Client: The target is the ribosome silencing factor of an uncultured Duncaniella species. Its site combines an exposed strand with a neighbouring helix, and the design is an 83-residue minibinder.

Target sequence: SAAVSRFVICEGSSSQNVAAIADNIRDYLLEHDRVKPYNYDGYGSSSWIVVDYGDTMVHVFTPQTRSLYDLEGLW

Starting binder: PIIFRATILGNKLHVRVTDDDGTVTDLSDDVDDLTGDDYVVLDDDGNVSIVEEDDVPSGVEALFIDFDDDGNLVLVPPAIKSN

Here is the predicted structure of the unmutated complex.
């Protein structure tokens, strides 16, 4: 929505790496800052995971998914 | 919004930061040079750099970058890390 101030976007080398990166972010923020996301989605396939912290949105992609977005000029 | 993009290609961390006015800065660093307490900093002048924790200015946008035991990226968004 209009309240998003920041995007954090990164690529994992595989679906397992994508899930691990997303989990690392969530685990770190819970452990060190006691922050939980409002929502998250995409773990089923782990080709594109989104983690919603409200004013900050996290996106983690596989190379194929990221390349598709780069070709569309979204990057 | 401020956009922090990070990816690993080979042995390099590639970072692209787009600030609120749309200015794009690209930079990279060798993964072997990262120590596990590194930050991507967007300062008040719009300059982007990768620095260690002791060199992070107060009150700036800083994305934390580390690696777990398996070599996966650990990224901590700046808004949640700041006091």
């Amino acid at each position: 929505s209009a309240a998003v101030s920041r995007f954090v976007i990164c690529e994992g080398s595989s679906s397992q790496n994508v899930a691990a990166i997303a989990d690392n972010i969530r685990d770190y923020l819970l452990e060190h800052d006691r922050v939980k996301p409002y929502n998250y989605d995409g773990y089923g396939s782990s080709s594109w995971i989104v983690v919603d912290y409200g004013d900050t949105m996290v996106h983690v992609f596989t190379p194929q998914t990221r390349s598709l977005y780069d070709l569309e000029g979204l990057w | 919004p401020i956009i922090f993009r990070a990816t690993i290609l080979g042995n390099k961390l590639h970072v692209r930061v787009t600030d609120d006015d749309g200015t794009v800065t690209d930079l990279s660093d060798d993964v072997d040079d990262l120590t596990g307490d590194d930050y991507v900093v967007l300062d008040d002048d719009g300059n982007v750099s990768i620095v260690e924790e002791d060199d992070v200015p107060s009150g700036v946008e800083a994305l934390f970058i580390d690696f777990d035991d398996d070599g996966n990226l650990v990224l901590v968004p700046p808004a949640i890390k700041s006091n």

How do they meet?

Consultant: Binder strand 1 pairs with the target's backbone from Ser5 to Glu11. Strands 6 and 7 and a terminal helix cover nearby target side chains, including helical Asn24, Tyr28 and Leu29. Every structure and binding effect here comes from a computational prediction, with nothing measured.

Client: What does Pro77→Ala + Pro78→Ala do, where the binder's last strand meets its helix?

Consultant: It gives a poorer predicted binder. Pro77 rests on target Val8 and Thr56, and Pro78 on target Arg6, whereas the alanines only graze the surface. Binder Leu73 also loses its backbone hydrogen bond to target Asn24, suggesting that one or both rigid prolines help position this segment.

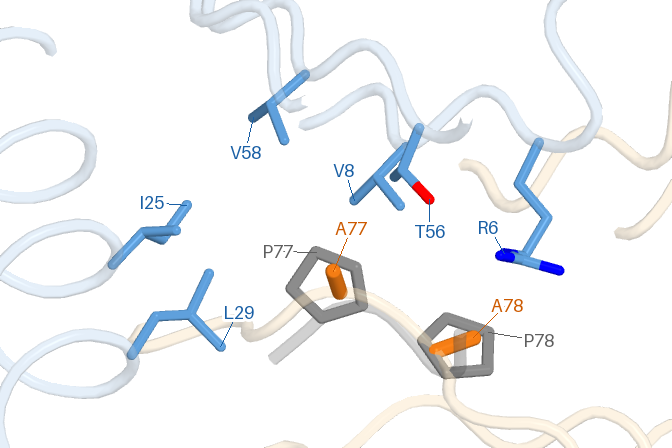
Pro77→Ala + Pro78→Ala near target Arg6, Val8, Leu29 and Thr56, with old side chains gray, new ones orange and target residues blue. In every panel, a dashed line is a polar contact in that particular model; the discussion ignores those that don't recur across predictions.

Client: And Ile2→Val + Asn72→Ser, in strands 1 and 7?

Consultant: The modelled interaction gets much weaker. Val2 keeps the strand pairing and adds contact with target Arg6. Ser72 still bonds to target Asn17 but leaves Ala20, and binder Asp68 and Leu73 both lose hydrogen bonds to target Asn24. A looser hold on the helix may be responsible.

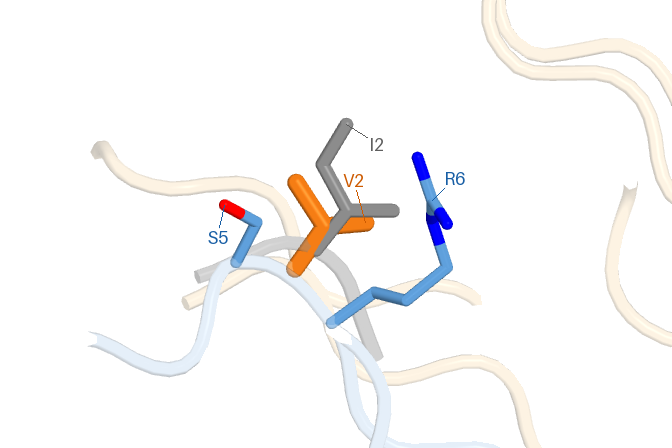
Ile2→Val beside target Ser5 and Arg6.

Client: How does Phe64→Leu + Lys81→Leu fare?

Consultant: It comes out behind in the prediction. Leu64, in strand 6, still meets target Tyr28, though without an aromatic ring, while helical Leu81 gives up lysine's faint contact with target Asp33. Binder Asp68 again loses its bond to target Asn24. Either replacement could be at fault.

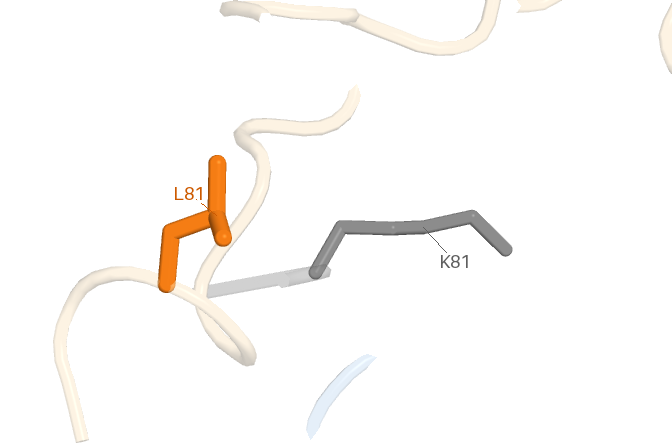
Lys81→Leu, with the old binder laid onto the new pose and no target residue near enough to draw.

Client: What about Ala6→Lys + Phe64→Tyr?

Consultant: That is predicted to diminish binding sharply. Ala6 normally pairs with the backbone of target Ile9 and Glu11, and Phe64 lies against target Tyr28. The variant cannot be placed reliably, so crowding by the long lysine or the added hydroxyl is only a guess.

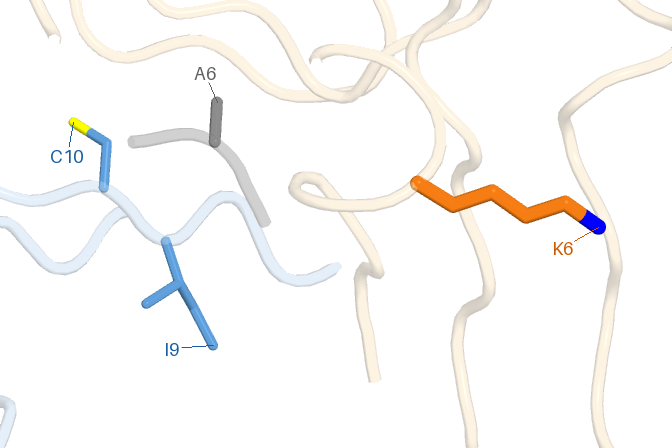
Ala6→Lys near target Ile9 and Cys10, with the variant superimposed on the earlier pose.

Client: And Phe4→Met + Phe64→Tyr?

Consultant: This is a far poorer predicted binder. Phe4 ordinarily sits within the paired strand, bonded to the backbone of target Phe7 and Ile9, but no dependable arrangement emerges here. Tyr64 is shared with the previous variant, which makes it suspect without isolating it.

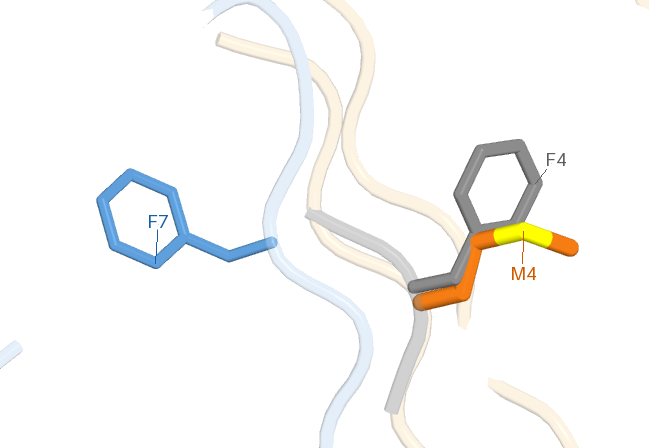
Phe4→Met next to target Phe7.

Client: What happens with Arg5→Val + Ile80→His?

Consultant: Predicted binding drops steeply. In strand 1, Val5 keeps target Ile9 but no longer reaches Trp75. In the binder helix, Ile80 fits against target Leu29, Val35 and Tyr53, whereas histidine hydrogen-bonds to target Arg6 and Asp55. Those polar contacts may be a poor trade for covering a hydrophobic patch.

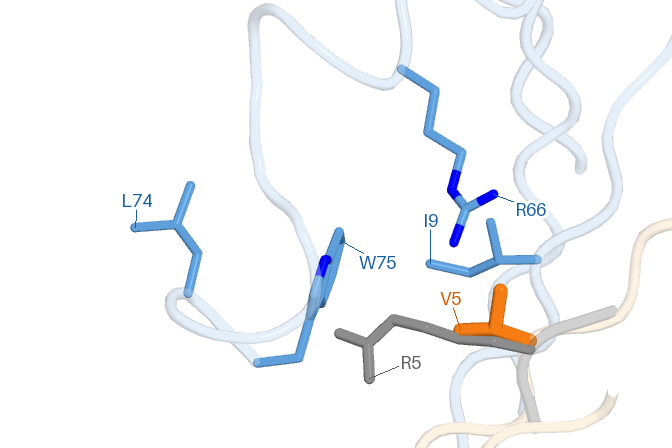
Arg5→Val among target Ile9, Arg66, Leu74 and Trp75.

Client: How about Pro1→Arg + Arg16→Met?

Consultant: The modelled interaction gets weaker. At the binder's tip, arginine touches target Ser5 and Phe7 just as proline does, and position 16, in strand 2, has no lasting target contact either way. The contacts don't explain the loss.

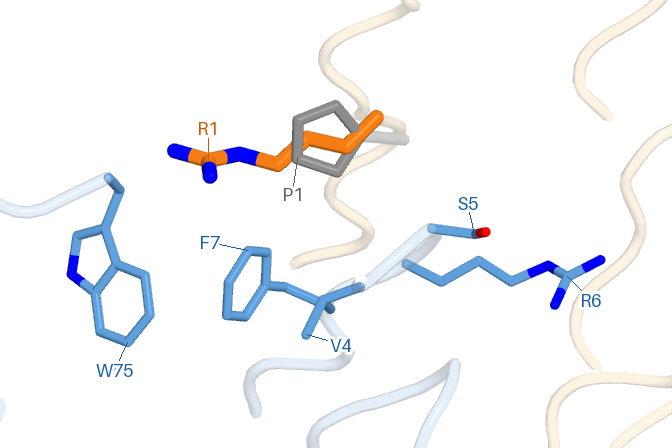
Pro1→Arg with target Val4, Ser5, Arg6, Phe7 and Trp75.

Client: What of Val76→Met + Pro77→Gln, both in strand 7?

Consultant: It falls far behind in the prediction. Val76 normally nestles against target Tyr28 and Leu29, and Pro77 against target Val8 and Thr56. The new placement is uncertain, but long, flexible side chains, one of them polar, plausibly fit this largely nonpolar surface badly.

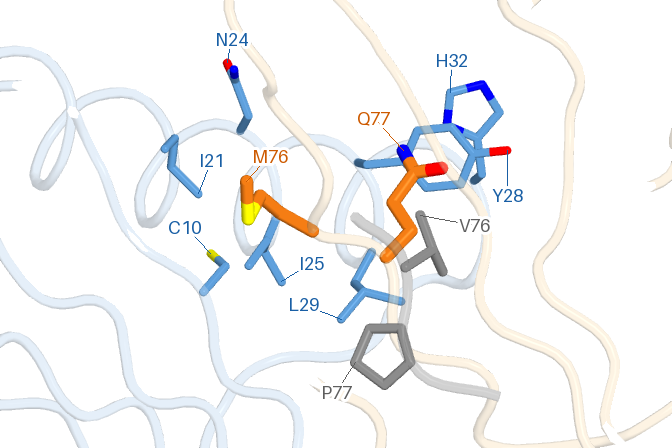
Val76→Met + Pro77→Gln overlaid on the earlier pose, near target Ile25, Tyr28 and Leu29.

Client: And Ile8→Met + Leu73→Arg?

Consultant: The pair is predicted to diminish binding. Binder position 8, in strand 1, stays out of steady contact. Leu73 touches target Ile21 and bonds through its backbone to Asn24, while arginine does neither. A charged group probably suits that hydrophobic spot poorly.

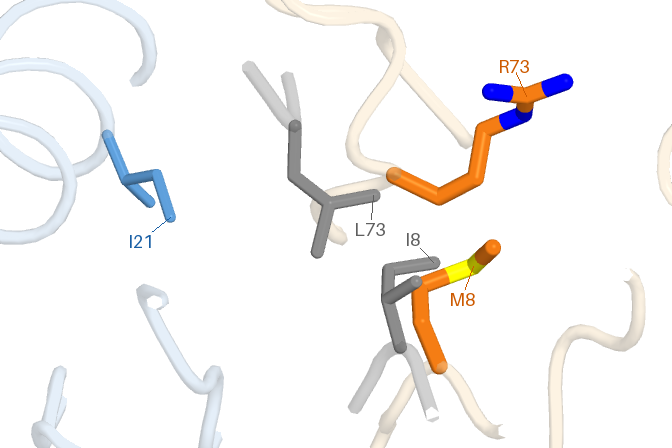
Ile8→Met + Leu73→Arg, shown with target Ile21.

Client: Where does Ile2→Phe + Val76→Leu land?

Consultant: Far behind the working design in the prediction. Ile2 pairs with target Ser5 and Phe7, and Val76 meets the target helix, but the variant's contacts are too uncertain to read. Both replacements remove branching next to the backbone, a feature that generally favors strands, which might matter.

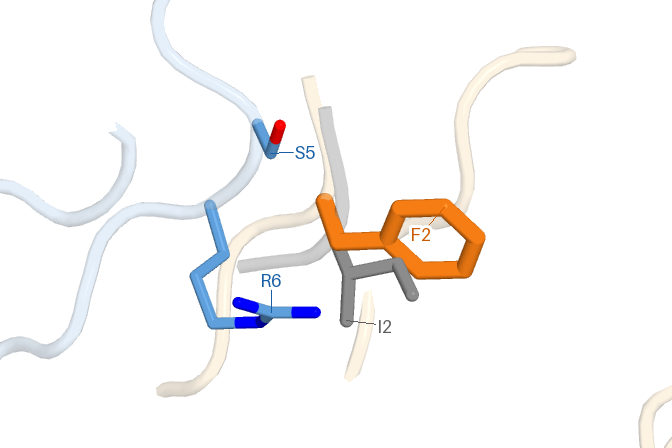
Ile2→Phe alongside target Ser5 and Arg6.

Client: What does Ile3→Met + Lys81→Val give?

Consultant: A much weaker modelled interaction. Met3 retains strand 1's contacts with target Phe7 and Ile9 and adds Trp75, while Val81 loses the light touch on target Asp33. Binder Leu73 also lets go of target Ile21 and Asn24, which may outweigh methionine's extra reach.

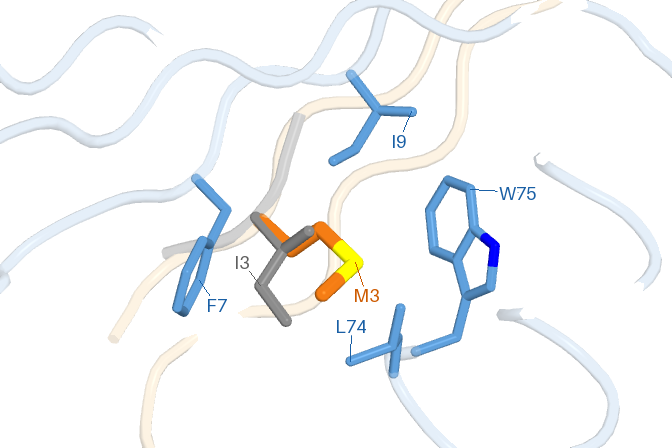
Ile3→Met with target Phe7, Ile9, Leu74 and Trp75.

Client: And Arg5→Tyr + Val76→Ile?

Consultant: This is a better predicted binder, and it becomes the working design. Tyr5 keeps target Ile9, exchanges Trp75 for Arg66 and hydrogen-bonds to Glu11. A neutral ring may suit the neighbourhood of Arg66 better than another positive charge. Ile76 still meets target Tyr28 and Leu29, adding a carbon while preserving valine's branching. Either replacement, or both, could be helping.

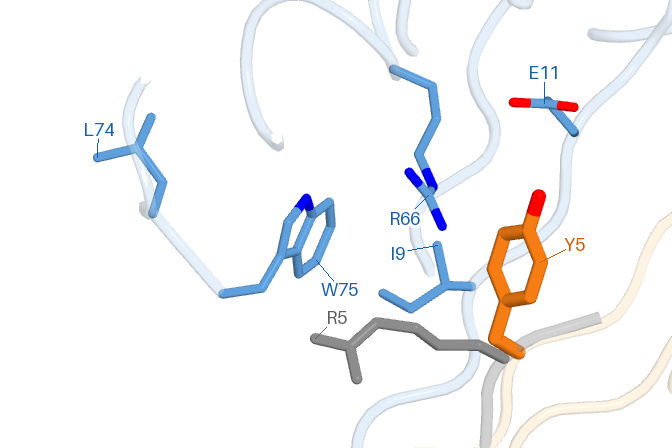
Arg5→Tyr among target Ile9, Glu11, Arg66 and Trp75.

Client: From there, what about Phe64→Val + Leu75→Phe?

Consultant: It is predicted to diminish binding greatly. Val64 still touches target Tyr28, and Phe75, in strand 7, keeps target Cys10 while adding Val8. The contacts alone don't account for this; valine may cover too little, or phenylalanine may be too bulky.

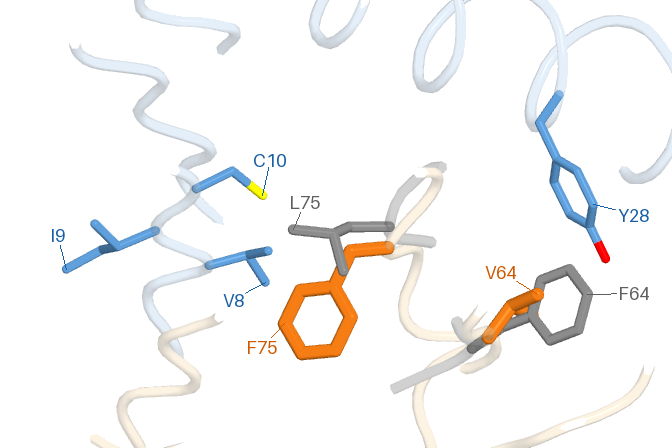
Phe64→Val + Leu75→Phe near target Val8, Ile9, Cys10 and Tyr28.

Client: How does Phe4→Asn + Phe64→Leu compare?

Consultant: The modelled interaction becomes far weaker, with no trustworthy placement. In the working design, Phe4 leans on target Val8 besides pairing with the strand, and Phe64 meets target Tyr28. Removing both rings and introducing a polar amide may undermine hydrophobic packing.

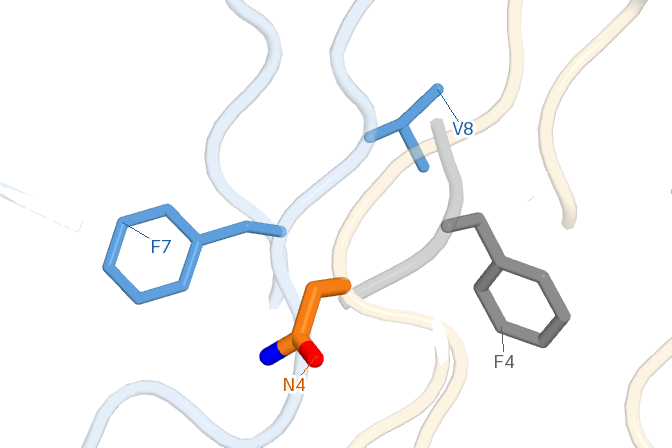
Phe4→Asn by target Phe7 and Val8, with the variant set onto the earlier pose.

Client: What happens with Glu52→Lys + Pro78→Leu?

Consultant: It comes out ahead in the prediction, and both replacements carry forward. Position 52, in strand 5, has no steady target contact before or after, and Leu78 gives up proline's contact with target Arg6. Binder Ala79 takes that over, while Ile80 gains target Leu29 and Thr56, the latter lost by binder Pro77. The helix may settle more favorably, though the charge reversal could also contribute.

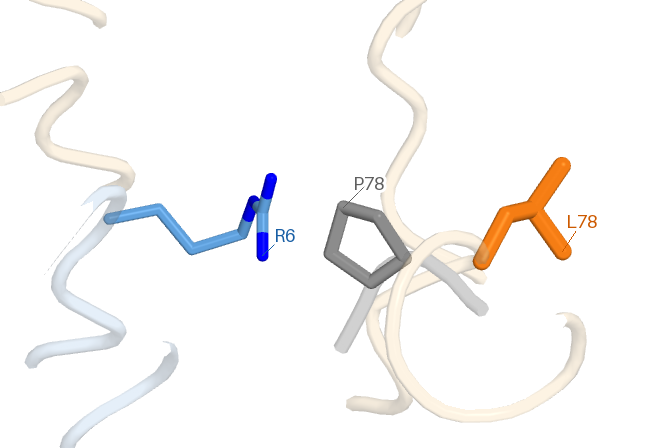
Pro78→Leu beside target Arg6.

Client: And Phe4→Met + Asp68→Gln?

Consultant: That makes a much poorer predicted binder. Met4 preserves the backbone pairing. Gln68, in strand 6, still hydrogen-bonds to target Asn24 but no longer lies snugly against it, and binder Leu73 loses its own bond there. The longer side chain may disturb this arrangement, or the missing ring may matter.

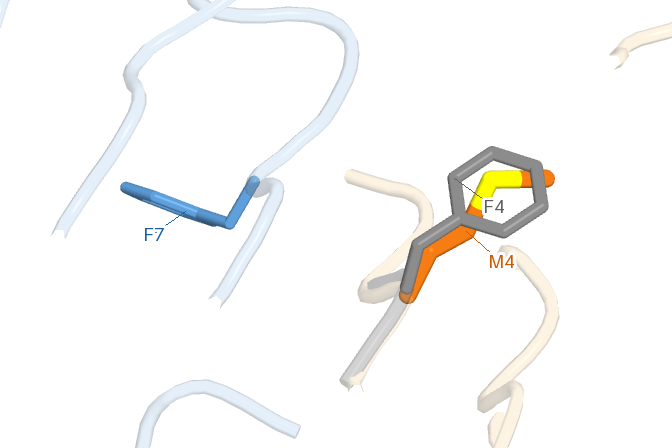
Phe4→Met, shown with target Phe7.

Client: What about Tyr5→Asp + Asp26→Glu?

Consultant: Predicted binding is essentially unchanged, so the working design stays. Asp5 keeps target Ile9 and loses the hydrogen bond to Glu11, but forms a salt bridge with Arg66 that may compensate. Binder position 26, in strand 3, remains outside the interface.

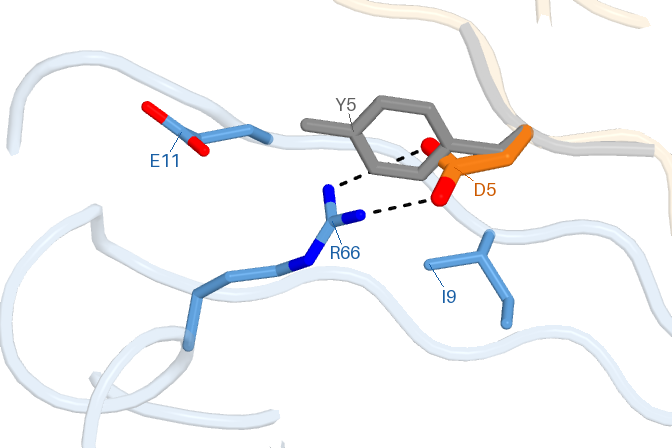
Tyr5→Asp with target Ile9, Glu11 and Arg66.

Client: Which design is best overall?

Consultant: The one carrying Arg5→Tyr + Glu52→Lys + Val76→Ile + Pro78→Leu. It is a far better predicted binder than the start, with a confidently modelled interface.

Final binder: PIIFYATILGNKLHVRVTDDDGTVTDLSDDVDDLTGDDYVVLDDDGNVSIVKEDDVPSGVEALFIDFDDDGNLVLIPLAIKSN

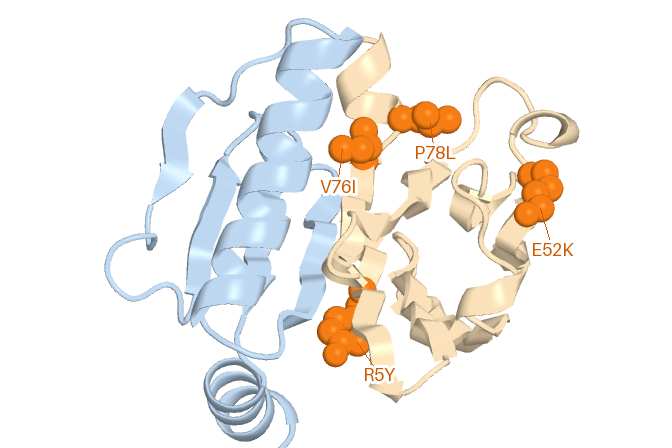
The final complex, with the target pale blue, the binder pale orange and side chains that differ from the start as orange spheres.

Client: So what does this target want from a binder?

Consultant: Replacements come in pairs here, so individual preferences are inferences. The predictions favor a strand paired along target Ser5 to Ile9, retaining binder Ile2, Ile3, Phe4 and a small Ala6. Position 5 appears to suit a side chain that engages target Arg66 as well as Ile9, either tyrosine or aspartate.

They also favor aromatic Phe64 against target Tyr28, with binder Asp68 and the Leu73 backbone bonded to target Asn24. Binder Leu75, Ile76, Pro77 and Ile80 supply nonpolar cover for target Val8, Cys10, Ile25, Leu29 and Val35, while position 78 can do without proline.

The predictions argue against altering the phenylalanines at 4 and 64, putting polar or charged groups at 73, 77 or 80, losing the branching next to the backbone at 76, or loosening the hydrogen bonds to target Asn24.